# Minibinder design against a Mycoplasmatota acyl carrier protein

The target was acyl carrier protein from Mycoplasmatota.

Target sequence: MKKLIYDKLRSFTNKSFKDDDDIYSIGIDSLDFVELITDVEEKYKIEITDEELLKVKTVKDVVDLIESKLQK

Starting binder sequence: SEFPDRVVRDQAEKAVREYRRADREFRRRGSLSERNIRTLIEIDEDLTRLIAILREKGLSTRAALRAHREFRAAVLILADRVAKAAQ

In silico complex, binder last:
């Protein structure tokens, strides 16, 4: 899952980034982010609420949010 | 059949364009003008009305719903960032 999300983020930006980076400091905007989220929601048949999206701060937060919705 | 597809596409493209204009203003100034705020609200209302019209006519809403979901969530995130920057 982490690799897929990193590959998606790389499609929106040429900048390097890592887990602790603020998601909006790496060259993407909230529309890019929501497009990634919508693609994941459709592919894995999950729902991520706007409230959950607002809590995301870092790249790691994105990975953690998506993995929590998939329920290991 | 193609008429609804063009209308949906045009409205979705407008939503992306106006979101990007507001995002550029925020990145440059740390704030949003009332004009950009009103424009984003109007687009949300326009997408809501378009979806209602498509439903009333029994036409597919898939593309319009996706565009609206992406726009609304992106705007909410931008609005939250604007509010936090003003603190």

All structures and outcomes here came from computational prediction, and none was measured in a laboratory.

## 1. Val82→Ala

The binder substitution Val82→Ala left predicted binding essentially unchanged. Neither side chain made a steady contact with the target from this position on helix 3, so trimming it apparently cost the interface nothing. The starting design remained the parent.

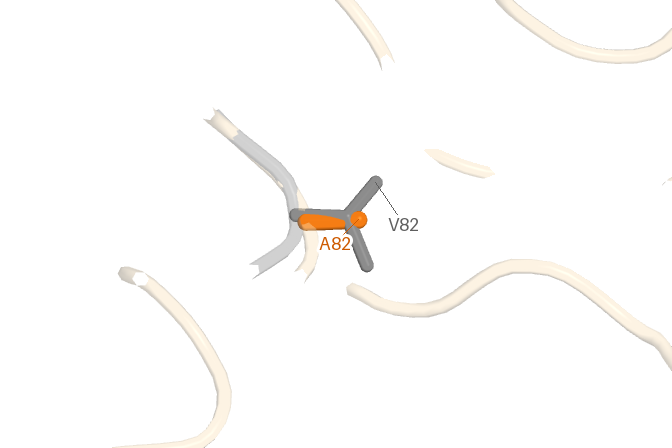
Binder Val82→Ala, with the old side chain gray and the new one orange; target residues, blue in these close-ups, are too distant to appear. The close-ups each come from a single predicted structure, whose polar contacts are dashed; the text goes by what most predictions agree on, which may be fewer bonds.

## 2. Arg66→Lys + Ile77→Leu

This pair on helix 3 ranked about level with the parent and was not kept. Arg66 had rested against target Thr38 and formed salt bridges with target Asp39 and Glu42; lysine preserved only the bridge to Asp39. Leu77 still touched target Ser30 and Phe33 but exchanged Tyr24 for Leu53 and Leu54. Retaining a positive charge at 66 and an aliphatic side chain at 77 probably kept the essential chemistry intact.

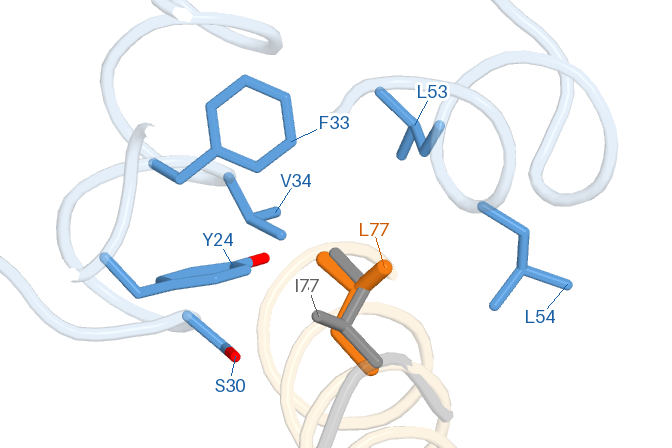
Binder Ile77→Leu with target Tyr24, Ser30, Phe33, Val34, Leu53 and Leu54.

## 3. Glu70→Arg + Leu76→Ala + Asp80→Ser

Predicted binding was stronger with these three helix 3 substitutions, and the variant became the parent. Glu70 had lain against target Val34 and Thr38. Arginine stretched along target Leu31, Val34 and Glu35, forming a salt bridge with the last. Leu76 and Asp80 had packed against target Asp50 and Leu54 respectively, whereas their smaller replacements only grazed Leu54. Removing two negative charges facing an acidic surface plausibly helped, although no substitution could be credited alone.

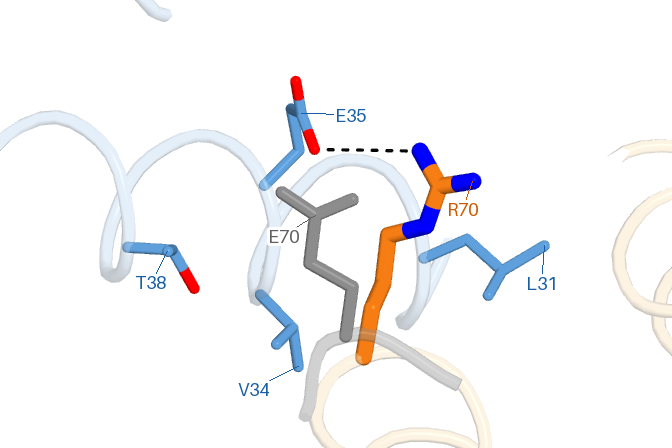
Binder Glu70→Arg with target Leu31, Val34, Glu35 and Thr38.

## 4. Ala74→Gly

Ala74→Gly made little difference to the ranking, and the parent stayed. Alanine, on helix 3, had touched target Ser30 and Leu31. Glycine gave up that packing but made a backbone hydrogen bond to Ser30, so the loss and gain may have balanced.

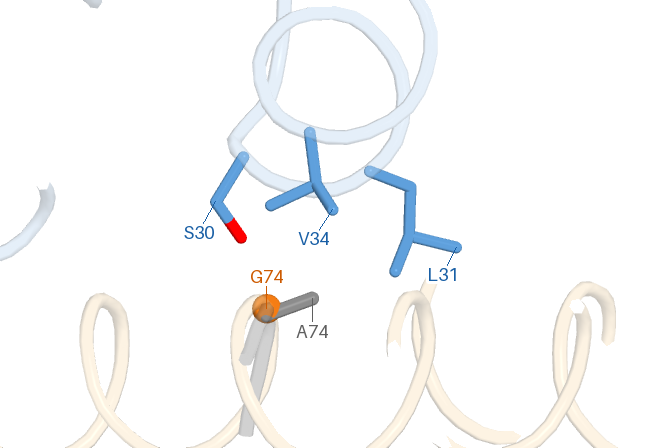
Binder Ala74→Gly with target Ser30, Leu31 and Val34.

## 5. Tyr19→Phe

Tyr19→Phe, on helix 1, was predicted to strengthen binding and was carried forward. Tyrosine had hydrogen-bonded to target Ser30 and leaned on Leu31; phenylalanine packed against both Asp29 and Leu31. Binder Ala74 gained a backbone hydrogen bond to target Ser30, and binder Arg27 bonded to the backbone of target Ile28. Removing the hydroxyl may have let the ring settle better while freeing Ser30 for another partner.

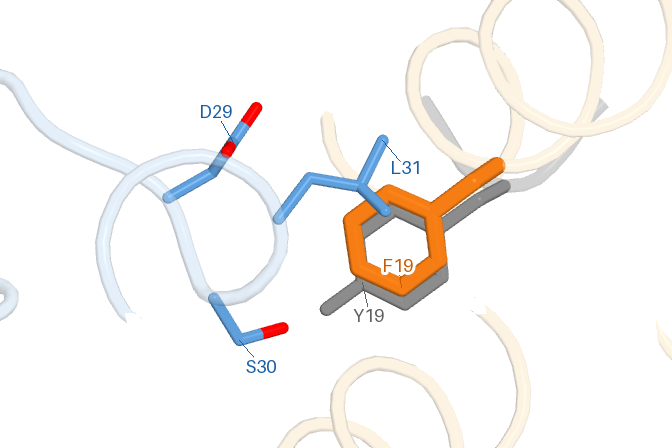
Binder Tyr19→Phe with target Asp29, Ser30 and Leu31.

## 6. Phe19→Met + Arg69→Gln + Arg81→Ile

The three substitutions ranked far lower than the parent and were discarded. Arg69, on helix 3, had formed salt bridges with target Glu41 and Asp50 and a hydrogen bond to the Ile48 backbone. The shorter, neutral glutamine held no steady contact. Met19 only brushed target Ser30 and Leu31, while Ile81 kept arginine's contact with target Tyr24. The losses at 19 and 69 were therefore the likelier causes.

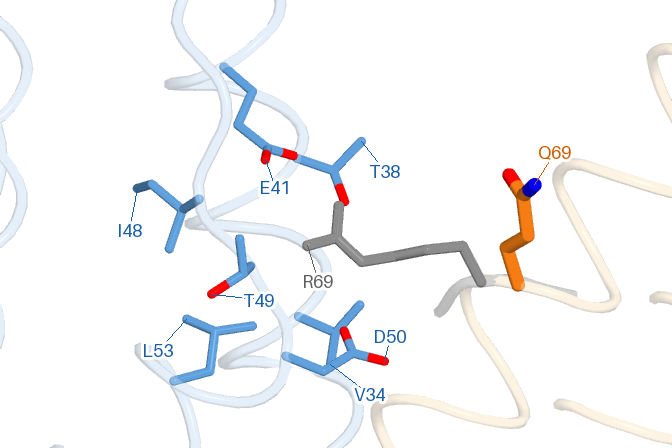
Binder Arg69→Gln with target Val34, Thr38, Glu41, Ile48, Asp50 and Leu53.

## 7. Phe19→Leu + Lys84→Trp

Predicted binding was much weaker with this pair, so the parent was retained. Leu19 reached target Leu31 but no longer Asp29. Trp84 removed a like-charge encounter with target Lys57 without making any steady contact of its own. Binder Arg27 and Arg70 also lost hydrogen bonds to the target backbone. Leucine may have been a poor substitute for the broad, flat ring, though tryptophan could have contributed too.

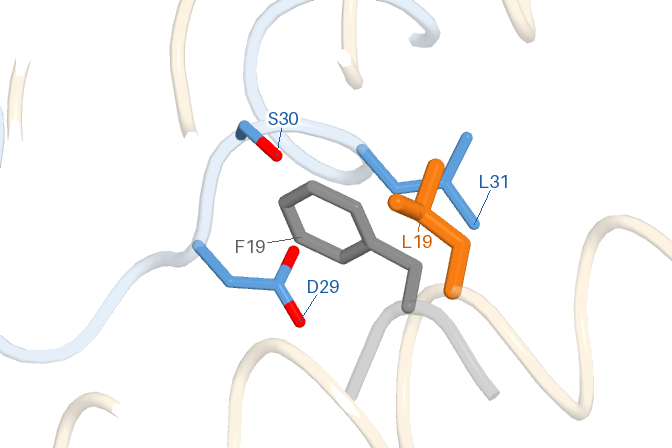
Binder Phe19→Leu with target Asp29, Ser30 and Leu31.

## 8. Arg27→Glu + Arg70→Met

This variant ranked lower and was set aside. From helix 1, Arg27 had donated hydrogen bonds to the backbone of target loop residues Tyr24 and Ile28. Glutamate could not serve as such a donor and made no lasting contact. Met70 packed against target Val34, Glu35 and Thr38 but lost arginine's salt bridge to Glu35 and its contacts with Leu31. Either substitution could have caused the decline.

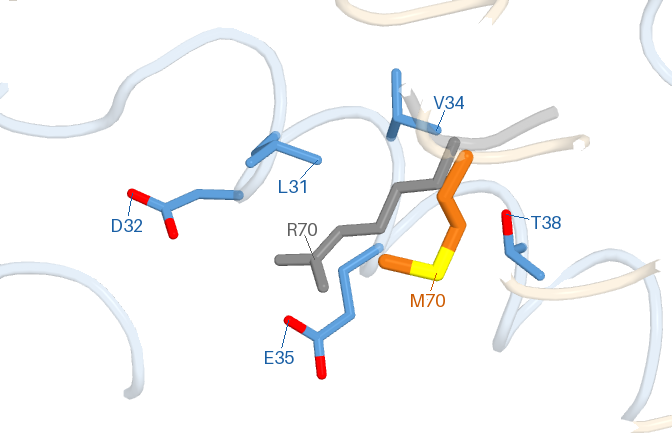
Binder Arg70→Met with target Leu31, Asp32, Val34, Glu35 and Thr38.

## 9. Arg27→Lys + Ile77→Phe

Together these were predicted to weaken binding sharply, and neither was kept. Lys27 retained the positive charge but lost both hydrogen bonds to the target loop, suggesting that arginine's reach and multiple donors mattered. Phe77 added target Leu53 to isoleucine's partners, Tyr24, Ser30, Phe33 and Leu54. However, binder Phe19 lost target Asp29 and binder Ala74 lost its bond to target Ser30, so the larger ring may have displaced the surrounding interface.

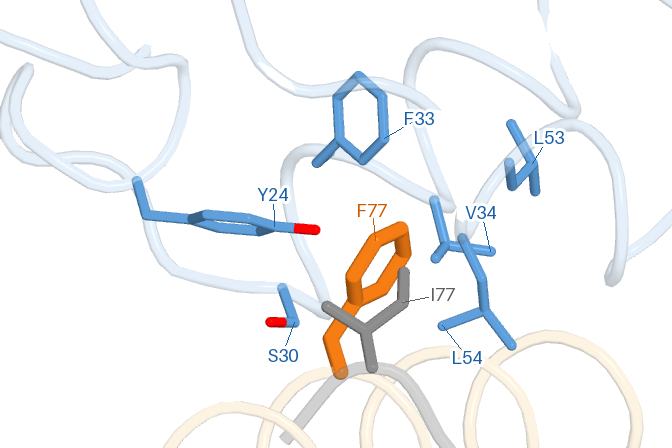
Binder Ile77→Phe with target Tyr24, Ser30, Phe33, Val34, Leu53 and Leu54.

## 10. Arg66→His + Ala74→Met

Ranking far lower, this pair left the parent in place. Histidine, usually uncharged, replaced the salt bridges to target Asp39 and Glu42 with a hydrogen bond to Glu42. Met74 reached target Leu31 and Val34 but lost the backbone bond to Ser30. Binder Phe19 also lost its packing, and binder Arg20 its salt bridge to target Asp32. Bulk at 74 may have pushed helix 1 away, compounding the loss of charge at 66.

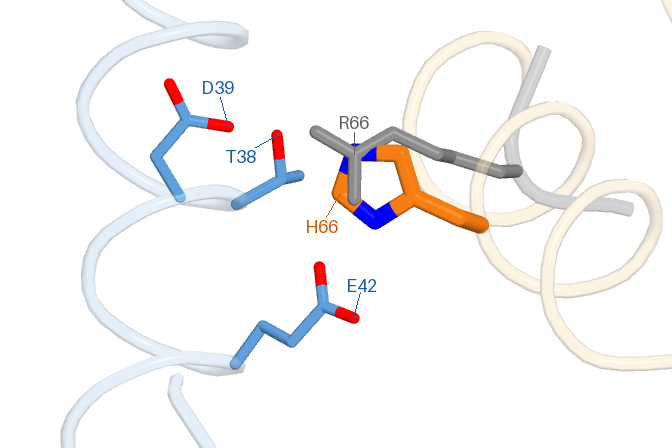
Binder Arg66→His with target Thr38, Asp39 and Glu42.

## 11. Arg70→Ile + Ala74→Gly

The design with both substitutions ranked higher and became the parent. Ile70 kept the packing against target Leu31, Val34 and Glu35, though it gave up arginine's salt bridge and its hydrogen bond to the Leu31 backbone. Gly74 preserved the backbone bond to target Ser30, and binder Arg69 gained a hydrogen bond to target Thr38.

A compact hydrophobic side chain plausibly suited the Leu31–Val34 patch. Glycine alone had been neutral on an earlier parent, which pointed toward isoleucine or the combination as the source of the gain.

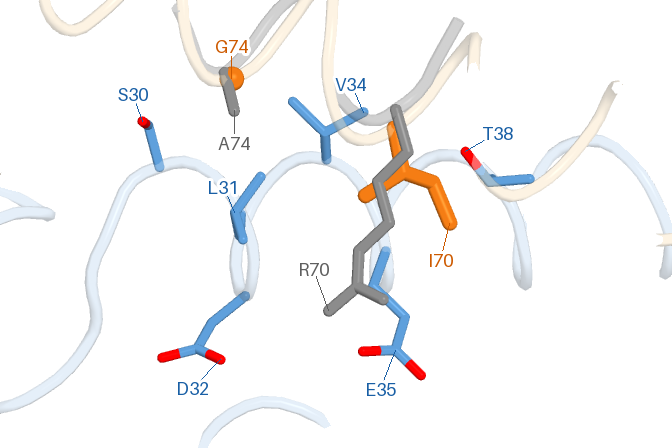
Binder Arg70→Ile + Ala74→Gly with target Ser30, Leu31, Asp32, Val34, Glu35 and Thr38.

## 12. Arg66→Ala + Arg69→Ile

Predicted binding was far weaker, and the variant was dropped. It could not be placed reliably on the target, so its contacts were unknown. In the parent, these two arginines had paired with target Asp39, Glu41, Glu42 and Asp50. Nonpolar replacements could form none of those salt bridges, which probably removed a major anchor for helix 3.

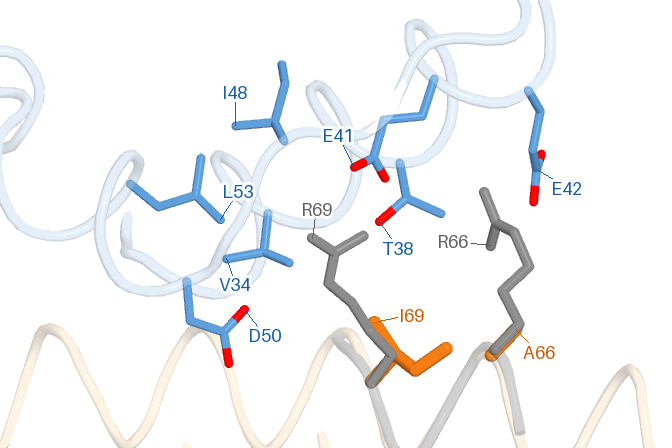
Binder Arg66→Ala + Arg69→Ile, overlaid on the parent's pose, with target Val34, Thr38, Glu41, Glu42, Ile48, Asp50 and Leu53.

## 13. Phe19→Ile + Arg27→Gln

These helix 1 substitutions were predicted to weaken binding and were not adopted. Ile19, like leucine before it, touched target Leu31 but missed Asp29. Gln27 could in principle donate hydrogen bonds, yet it held neither of arginine's bonds to the target loop, perhaps because it was too short. Their separate costs remained unresolved.

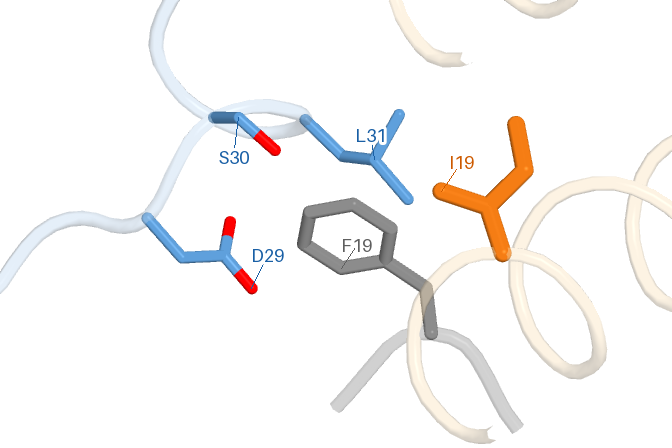
Binder Phe19→Ile with target Asp29, Ser30 and Leu31.

## 14. Asp23→Arg + Arg27→Glu + Gly74→Gln

This combination ranked far below the parent, which was retained. On helix 1, Arg23 turned a like-charge approach to target Asp29 into a salt bridge and hydrogen-bonded to Ser30. Gln74 also bonded to target Ser30 and packed against Leu31 and Val34. Against these gains, Glu27 lost hold of the target loop, binder Phe19 lost its packing and binder Arg20 lost its bridge to target Asp32. The last two losses had also accompanied Met74, strengthening the inference that position 74 had little room.

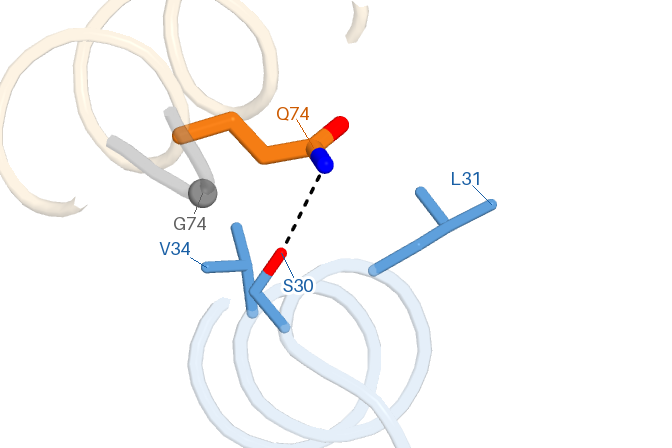
Binder Gly74→Gln with target Ser30, Leu31 and Val34.

## 15. Phe19→Tyr + Ile77→Phe

Predicted binding became much weaker with this pair, and it was rejected. Tyr19 regained its hydrogen bond to target Ser30 and lost its packing against Asp29, while binder Gly74 lost its bond to Ser30, mirroring round 5. Phe77 added target Val34 and Leu53 to its contacts, but again wider contact came with a lower rank. Tyrosine had already ranked below phenylalanine at 19, so crowding at 77 was probably only part of the explanation.

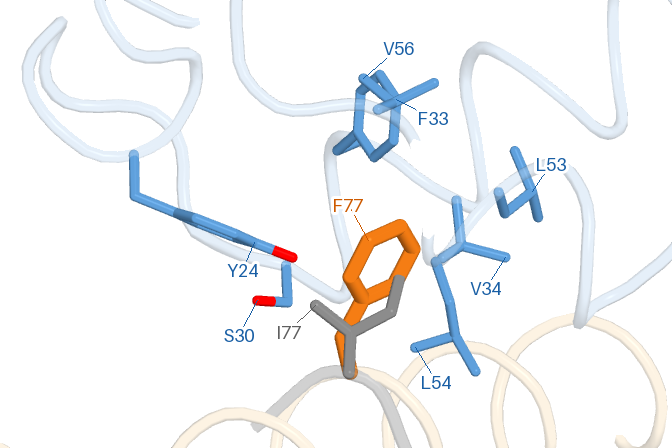
Binder Ile77→Phe with target Tyr24, Ser30, Phe33, Val34, Leu53, Leu54 and Val56.

## 16. Ala76→Leu

Restoring leucine at 76 had no appreciable effect on predicted binding, so alanine stayed. Alanine had only skimmed target Leu54, whereas leucine rested against Asp50, a charged partner that probably offered little hydrophobic reward. The result suggested that the gain in round 3 had come mainly from positions 70 or 80.

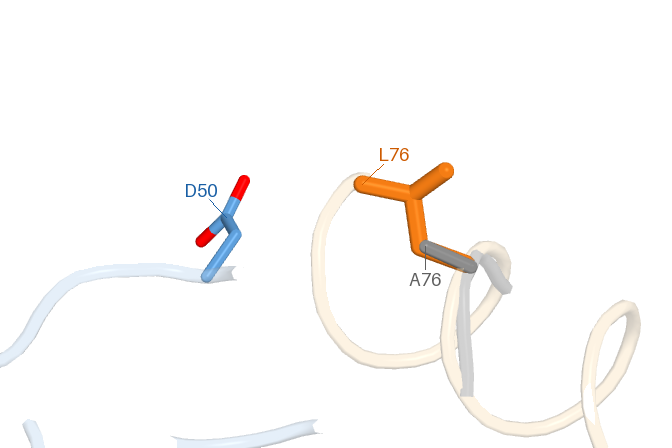
Binder Ala76→Leu with target Asp50.

## 17. Asp23→Asn

Asp23→Asn ranked about the same as the parent and was not carried forward. Asparagine removed the like-charge pairing with target Asp29 and made only marginal contact with it, while binder Arg27 lost its bond to the backbone of target Ile28. Either the repulsion had been mild or the lost bond offset its relief.

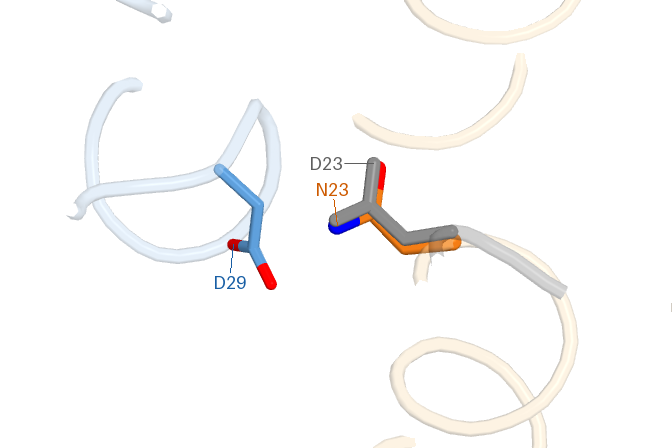
Binder Asp23→Asn with target Asp29.

## 18. Phe19→Val + Asp23→Tyr + Arg69→Leu

These substitutions were predicted to weaken binding greatly, and the parent stood. No dependable binding arrangement emerged, leaving the new contacts unknown. Valine lacked the ring that had covered target Asp29 and Leu31, and leucine could not reproduce Arg69's salt bridges to target Glu41 and Asp50. Losing both anchors was a plausible cause; the role of Tyr23 could not be judged.

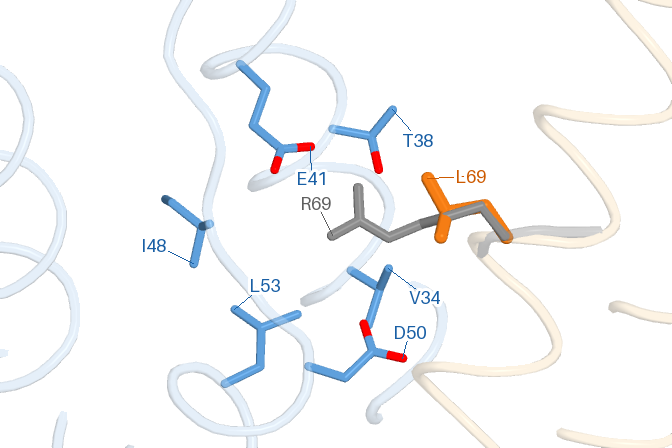
Binder Arg69→Leu, overlaid on the parent's pose, with target Val34, Thr38, Glu41, Ile48, Asp50 and Leu53.

## The best design and what the target wants

The best design came from round 11. It ranked far higher than the start and had a confidently predicted interface, carrying Tyr19→Phe + Glu70→Ile + Ala74→Gly + Leu76→Ala + Asp80→Ser.

Final binder sequence: SEFPDRVVRDQAEKAVREFRRADREFRRRGSLSERNIRTLIEIDEDLTRLIAILREKGLSTRAALRAHRIFRAGVAILASRVAKAAQ

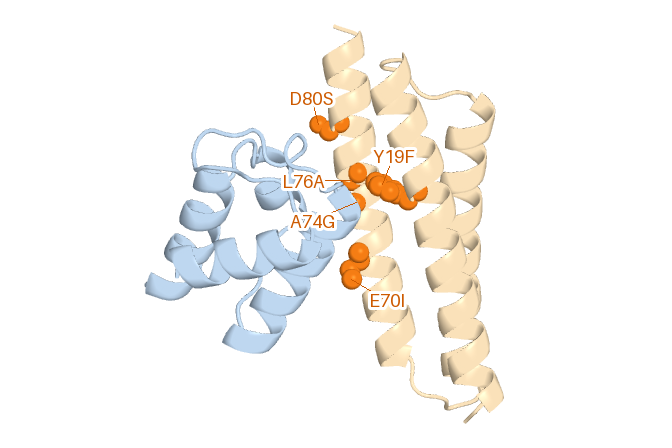
The final complex, with the target pale blue, the binder pale orange and side chains that differ from the start as orange spheres.

The predictions favored a close-fitting hydrophobic center. Binder Phe19 and Ile70, alongside the untested Val16 and Ala73, covered target Leu31 and Val34. Position 19 did best with an aromatic ring lacking a hydroxyl. Position 74 accepted glycine or alanine beside target Ser30, and position 77 suited isoleucine, or apparently leucine, against target Phe33 and Leu54.

Around that center, the predictions favored long, positive side chains: Arg69 for target Glu41 and Asp50, arginine or possibly lysine at 66 for the acidic Asp39–Glu42 region, and Arg27 for the target's Tyr24–Ile28 backbone. Binder Arg20 bridged target Asp29 and Asp32 but was never varied. The isolated substitutions at 23, 76 and 82 changed little.

The predictions argued against replacing Phe19, Arg27 or Arg69, removing the charge at 66, enlarging 74 beyond alanine, or placing phenylalanine at 77. Most of these warnings rested on combined substitutions, but they shared a lesson: extra contacts at one position did not pay when the established anchors were lost.